The target is a DUF2480 family protein from Thermoflavifilum.

Target sequence: MEEIVNRIAQSGLVTIDLADYIPSPDEIAILDIKDYLFQGLILREKDYRQALEQQDWSAFQNRYAGITCSADAIIPLWAYMLPVKYLQTIAREIYHGDFATVRLQVALDRIQALPVENFQGQRVLVKGCGDEQIPPPLYLAITRKLLPHVKSLMYGEACSHIPIYKQK

Starting binder sequence: QDEEERARSTEQERYREKAIKHLRRKLANLIKELKSVGRGEGEVSEESREERSENLRKEIAKIRALLKRIMREGLQ

Every structure and every change in binding described here comes from prediction, not measurement.

## Variant 1: K62R and L66V

K62R and L66V, both in the binder's second helix, are together predicted to be neutral. Arginine keeps the lysine's hydrogen bond to the backbone of target Q39, but leans against target L41 instead of Q39. The smaller valine gives up target F38 and I42, keeps L41 and picks up Q39. Binder I63 also reaches L41, while binder L75 loses a backbone hydrogen bond to target R44. Gains and losses may cancel, and the starting design stays.

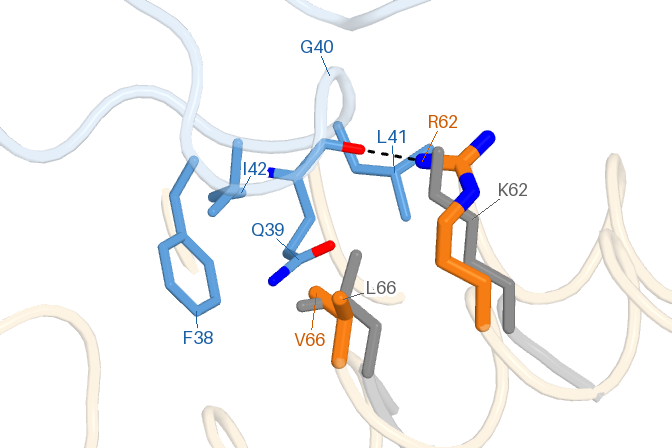
L66V and K62R beside target F38, Q39, L41 and I42, with old side chains in gray, new ones in orange and target residues in blue. Throughout, dashed lines are the polar contacts of just the one model drawn; the text follows the consensus of the predictions, so the two can differ.

## Variant 2: Q1P and N29R

With Q1P and N29R, predicted affinity is essentially unchanged. The binder's first residue makes no lasting contact as either glutamine or proline. In the first helix, R29 forms a salt bridge with target D72 that the asparagine lacked. Binder H22 and K26 already engage that aspartate, so another partner may have little to add. Neither swap is kept.

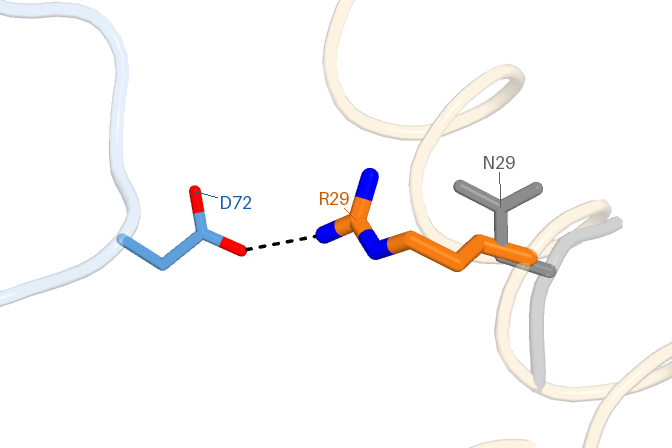
N29R shown with target D72.

## Variant 3: K26L, E59M and K62R

The combination of K26L, E59M and K62R is about level with the starting design by the score. Leucine at 26, in the first helix, trades a salt bridge for simple packing against target D72, and binder H22 also settles against that residue. Position 59 stays out of the interface, and R62 preserves the hydrogen bond to the target's Q39 backbone. The new packing may make up for the lost charge pair. The starting design remains the reference.

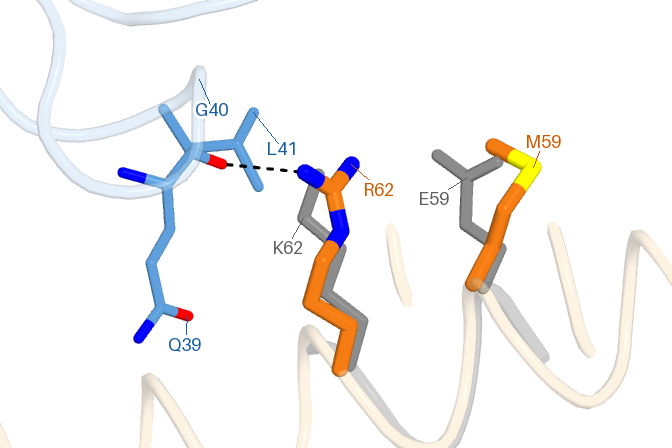
K62R and E59M with target Q39, G40 and L41.

## Variant 4: E13D, K62R and L66V

Making E13D alongside K62R and L66V leaves predicted binding about the same. Neither acidic residue at 13 engages the target steadily. The other swaps behave as before: R62 holds the backbone of target Q39 and meets L41, while V66 sits against Q39 and L41 and lets go of F38 and I42. Binder Y15 and A19 now touch target I42, and binder I63 touches L41, yet these additions bring no net gain. Nothing is carried forward.

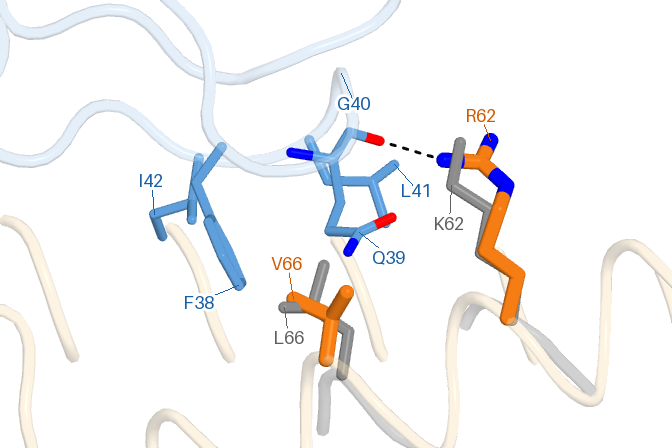
L66V and K62R against the target stretch from F38 to I42.

## Variant 5: R8N, Q12K and L75S

Predicted affinity decreases with R8N, Q12K and L75S. In the starting design, the first helix holds target E45 through a salt bridge from R8 and a hydrogen bond from Q12. The short, neutral N8 has no stable contact, and K12 only grazes E45 despite its complementary charge. In the binder's tail, S75 loses the backbone hydrogen bond to target R44. A new salt bridge from binder E73 to R44 apparently cannot cover these losses, and the swaps are dropped.

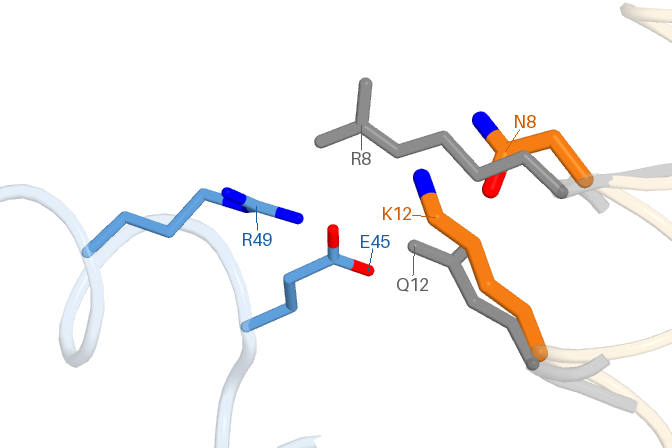
Q12K and R8N near target E45 and R49.

## Variant 6: L66V and R69M

Pairing L66V with R69M makes predicted binding stronger. Binder R69 lay against target F38, but also put a positive charge near target R44. Methionine keeps the F38 contact with a flexible, uncharged side chain that suits an aromatic neighbor. V66 touches target F38, Q39 and L41, and binder K62 and I63 both gain contact with L41. Binder K26 adds a hydrogen bond to the backbone of target D72, although binder L75 loses its bond to R44.

L66V brought no gain in its earlier combinations, so relief of charge repulsion by R69M is a plausible explanation, though that swap is not tested alone. Both swaps are carried forward, making this the best design so far.

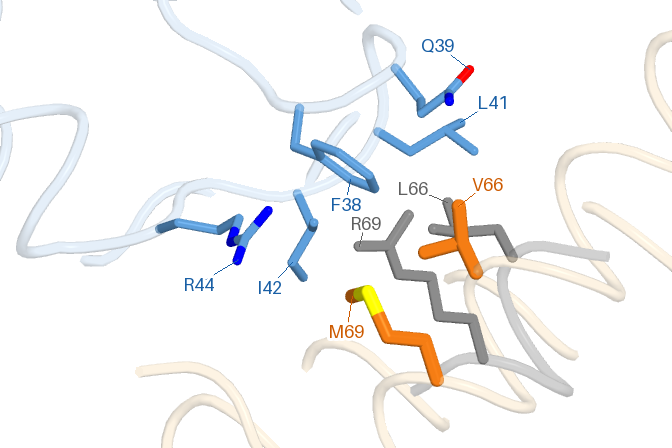
L66V and R69M with target F38, Q39, L41, I42 and R44.

## Variant 7: Y15W and K26L

Y15W with K26L is inferior by the score to the best design so far. Y15, in the first helix, nestles among target I42, L43, I74 and P76 and hydrogen-bonds to the backbones of L43 and I74. Tryptophan contacts target I74, I75 and P76 but makes neither bond, probably because its larger ring has no equivalent of the tyrosine hydroxyl. L26 also gives up the salt bridge and hydrogen bond to target D72, this time scarcely reaching it. Either loss could matter, and neither swap is kept.

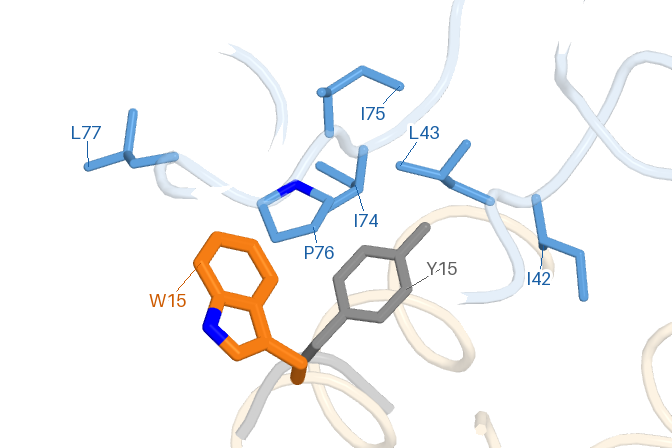
Y15W among target I42, L43, I74, I75 and P76.

## Variant 8: R8K and K26H

Together, R8K and K26H are predicted to be deleterious. Lysine at 8 retains the positive charge but not the salt bridge to target E45, which suggests that arginine's reach or forked tip matters. Histidine at 26, shorter than lysine and usually uncharged, only brushes target D72. Binder V66 also slips off target F38. Both acidic sites lose a partner at once, so their shares cannot be separated. The variant is set aside.

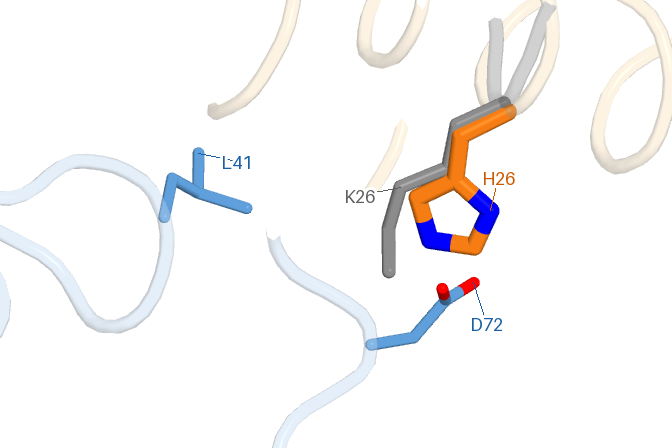
K26H beside target L41 and D72.

## Variant 9: K26V and K62L

Predicted binding is weaker after K26V and K62L. Valine at 26 can make neither of the lysine's polar links to target D72 and hardly meets it. Leucine at 62 still rests against target Q39 and L41 but has no side-chain donor for the Q39 backbone, and binder V66 loses target F38. These lysines seem to offer something through their tips that the nonpolar replacements do not recover here, and both lysines stay.

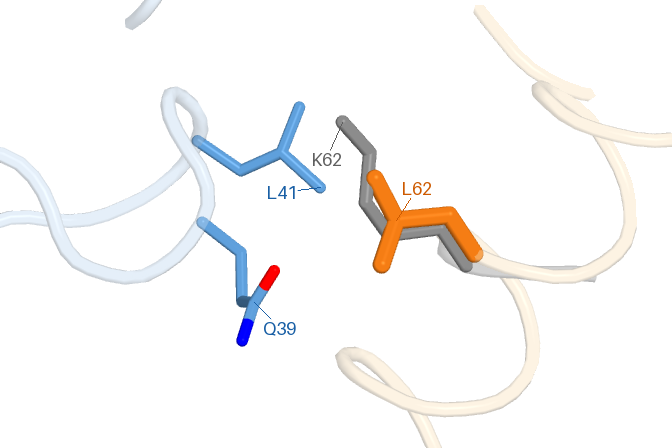
K62L next to target Q39 and L41.

## Variant 10: Y15F and L23Q

With Y15F and L23Q, predicted affinity decreases sharply. Phenylalanine lacks only the tyrosine's hydroxyl, yet it loses both the backbone hydrogen bonds and the contacts with target I42 and L43, keeping I74 and P76. Further along the first helix, Q23 stays against target L41 and adds hydrogen bonds to the backbones of L41 and D72.

Elsewhere, binder K26 loses its salt bridge to D72 and binder K62 releases target Q39, while binder I70 and E73 gain contacts with target F38 and R44, respectively. The missing hydroxyl is a likely contributor, but Q23 may also unsettle its neighbors. Both swaps are discarded.

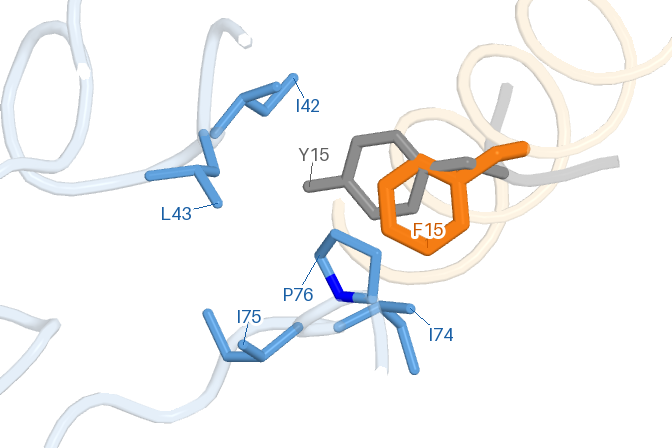
Y15F with target I42, L43, I74 and P76.

## Variant 11: E11Y, H22R and Q76A

The variant carrying E11Y, H22R and Q76A is far inferior by the score. H22, in the first helix, hydrogen-bonds to both the side chain and backbone of target D72 while lying against A73 and I74. Arginine substitutes a salt bridge and keeps only I74 as a packing partner. Binder Y15 also loses its packing with target L43. There are gains, as Y11 meets target W78 and the A76 backbone bonds to that of target K46. The compact fit of histidine may be worth more than all of these, though the swaps are not separated. None is retained.

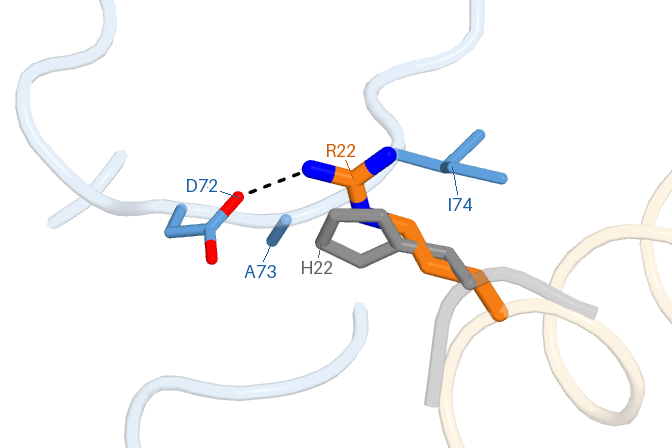
H22R beside target D72, A73 and I74.

## Variant 12: K18Q, L30T and L75I

Predicted affinity increases with K18Q, L30T and L75I. In the first helix, position 18 only skims target I74 before and after, and position 30 has no lasting contact. The clearest local change is in the binder's tail, where isoleucine at 75 keeps the leucine's contact with target I42 and adds R44. Its branched shape may fit better along the nonpolar stem of that arginine.

Binder K26 gains target L41 but loses its hydrogen bond to the D72 backbone. Binder Q12 loses its bond to target E45, and binder I70 draws away from I42. This mixed set of contacts does not clearly explain the improvement. All three swaps join the best design so far.

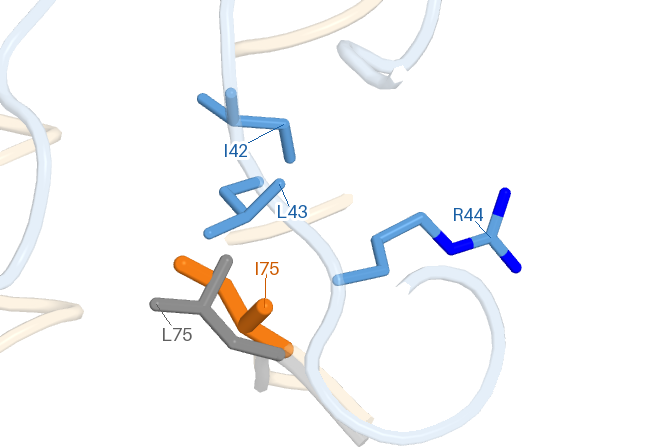
Binder swap L75I with target I42, L43 and R44.

## Variant 13: A19I, L23Q and I70V

As a set, A19I, L23Q and I70V are predicted to be deleterious. The larger I19 makes proper contact with target I42, while position 70 remains at its fringe. Q23 keeps target L41 and bonds to its backbone. Around them, binder Y15 loses its packing with target L43, and binder K26 shifts from L41 toward target D72, bonding to its backbone. Both variants containing L23Q fall behind, hinting that a polar amide suits this spot less well than leucine even when it finds a hydrogen bond. The swaps are not adopted.

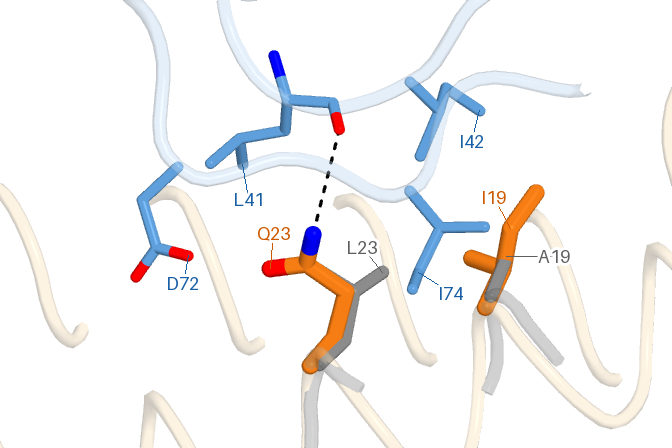
L23Q and A19I near target L41, I42, D72 and I74.

## Variant 14: Q18L, K62Y and Q76D

Q18L, K62Y and Q76D give much weaker predicted binding. Position 18 remains marginal. Tyrosine at 62 loses the hydrogen bond to target Q39 and makes only glancing contact with Q39 and L41. At the binder's end, Q76 lay along target R44 and shared a backbone hydrogen bond with target E45. Aspartate loses both and brings a negative charge against E45, while binder I75 also leaves R44. Repulsion and the loosened hold on Q39 may both contribute, and the best design so far stands.

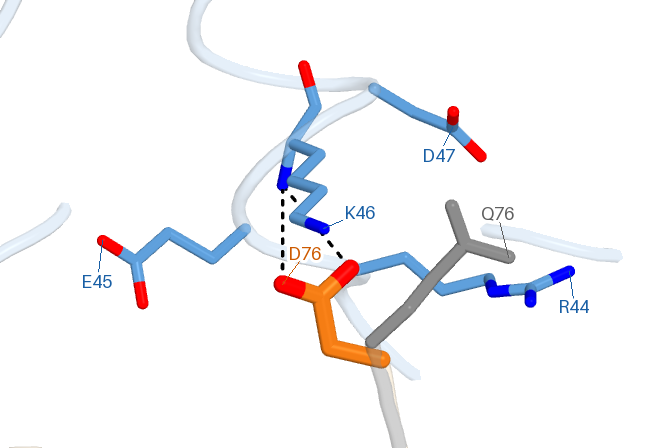
Q76D beside target R44, E45, K46 and D47.

## Variant 15: A19V, L23W and V66W

A19V, L23W and V66W cause a large decrease in predicted affinity. V19 reaches target I42, and W23 spans target L41 and D72. But V66 had been touching target F38, Q39, L41 and I42, and the much bigger W66 retains only L41. Binder H22 also loses target A73 and its hydrogen bond to the D72 backbone. Despite some new packing elsewhere, the bulky rings probably keep the helices from seating as before. The variant goes no further.

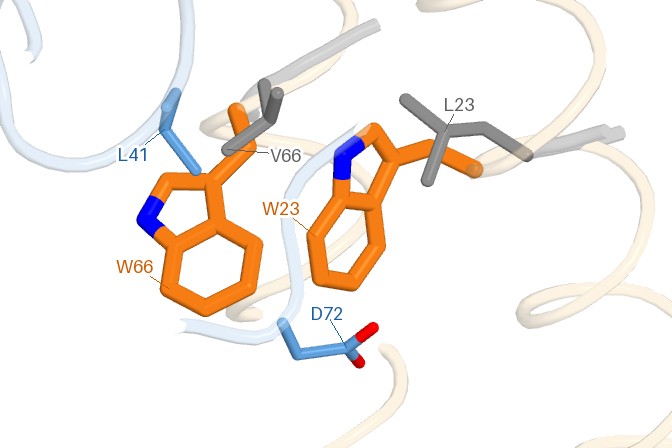
V66W and L23W with target L41 and D72, the old binder overlaid on the new pose.

## Variant 16: Q12W and K26Y

The pair Q12W and K26Y is predicted to be strongly deleterious. W12 rests against target E45 and hydrogen-bonds to it, where glutamine had little contact. Y26 keeps target L41 but forfeits the salt bridge to D72. The binder's tail also loosens, with I75 leaving target R44 and Q76 losing its backbone bond to E45. Those losses appear to outweigh both the W12 contacts and renewed packing between binder I70 and target I42. Neither swap is carried forward.

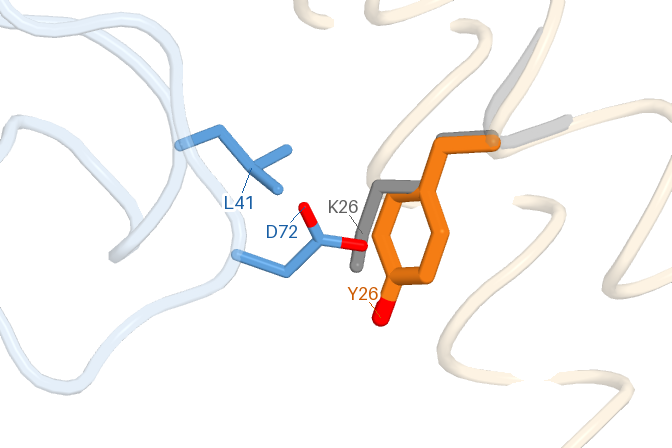
K26Y shown with target L41 and D72.

## Variant 17: K26R and I75L

K26R, combined with the reversion I75L, is inferior by the score. Arginine touches target D72 and bonds to its backbone, but lacks the lysine's salt bridge and its contact with target L41. Leucine at 75 keeps target I42 and loses R44. The hydrogen bonds from binder K62 to target Q39 and from binder Q76 to target E45 disappear too. Even swaps that preserve charge or size can alter the modelled geometry, and the binder keeps K26 and I75.

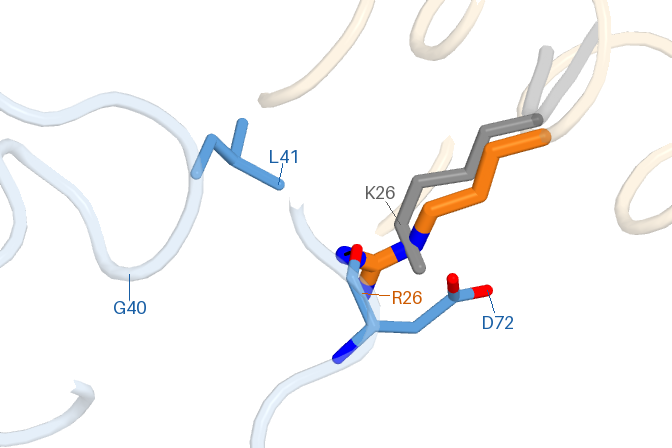
K26R near target G40, L41 and D72.

## Variant 18: Y15L, L23F and Q76F

Predicted binding is far weaker with Y15L, L23F and Q76F. Leucine at 15 has no steady contact, abandoning the tyrosine's site among target L43, I74 and P76. Binder R8 loses its salt bridge to target E45, and binder H22 its bond to the side chain of target D72. F23 adds target I42, and F76 reaches target P76 and W78, but this extra hydrophobic contact seems a poor substitute for the first helix's polar anchors. The swaps are dropped.

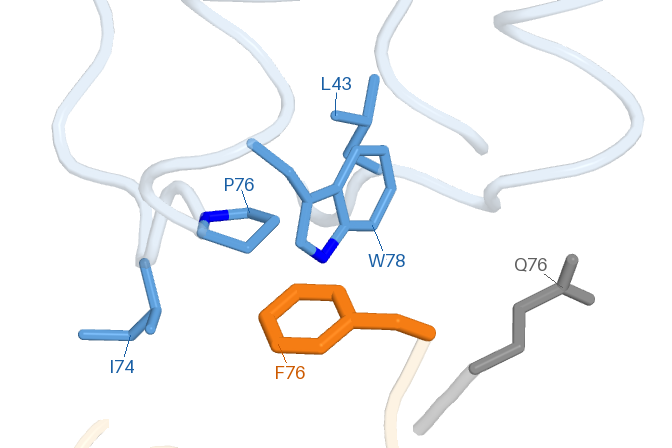
Q76F with target L43, I74, P76 and W78, the old binder superimposed on the new pose.

## The final design and what the target wants

The best design overall is variant 12, which carries K18Q, L30T, L66V, R69M and L75I. It is far superior to the starting design by the score, and its interface is predicted with confidence.

Final binder sequence: QDEEERARSTEQERYREQAIKHLRRKLANTIKELKSVGRGEGEVSEESREERSENLRKEIAKIRAVLKMIMREGIQ

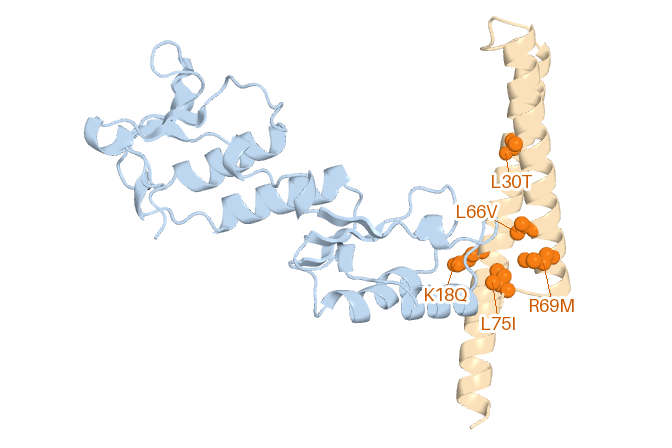
The whole final complex, with the target in pale blue, the binder in pale orange and side chains that differ from the start as orange spheres.

On the binder's first helix, the predictions favor precisely placed polar groups. Tyrosine at 15 fits among target L43, I74 and P76 while bonding to the backbone, histidine at 22 holds target D72, and arginine at 8 pairs with target E45. Lysine at 26 serves both target D72 and L41, although one combination tolerates leucine there.

Around target F38, L41 and I42, the predictions favor modestly sized nonpolar side chains: binder L23, I63, V66 and M69, the last avoiding a positive charge near target R44. Position 62 appears to want a long hydrogen-bond donor, lysine or arginine, for the target's Q39 backbone. In the binder's tail, I75 and Q76 lie along R44.

The predictions disfavor combinations that put tryptophans at 23 and 66, glutamine at 23 or an acid beside target E45, and those that trade the first helix's anchors for new contacts elsewhere. Because every variant combines swaps, these preferences for individual positions remain inferences.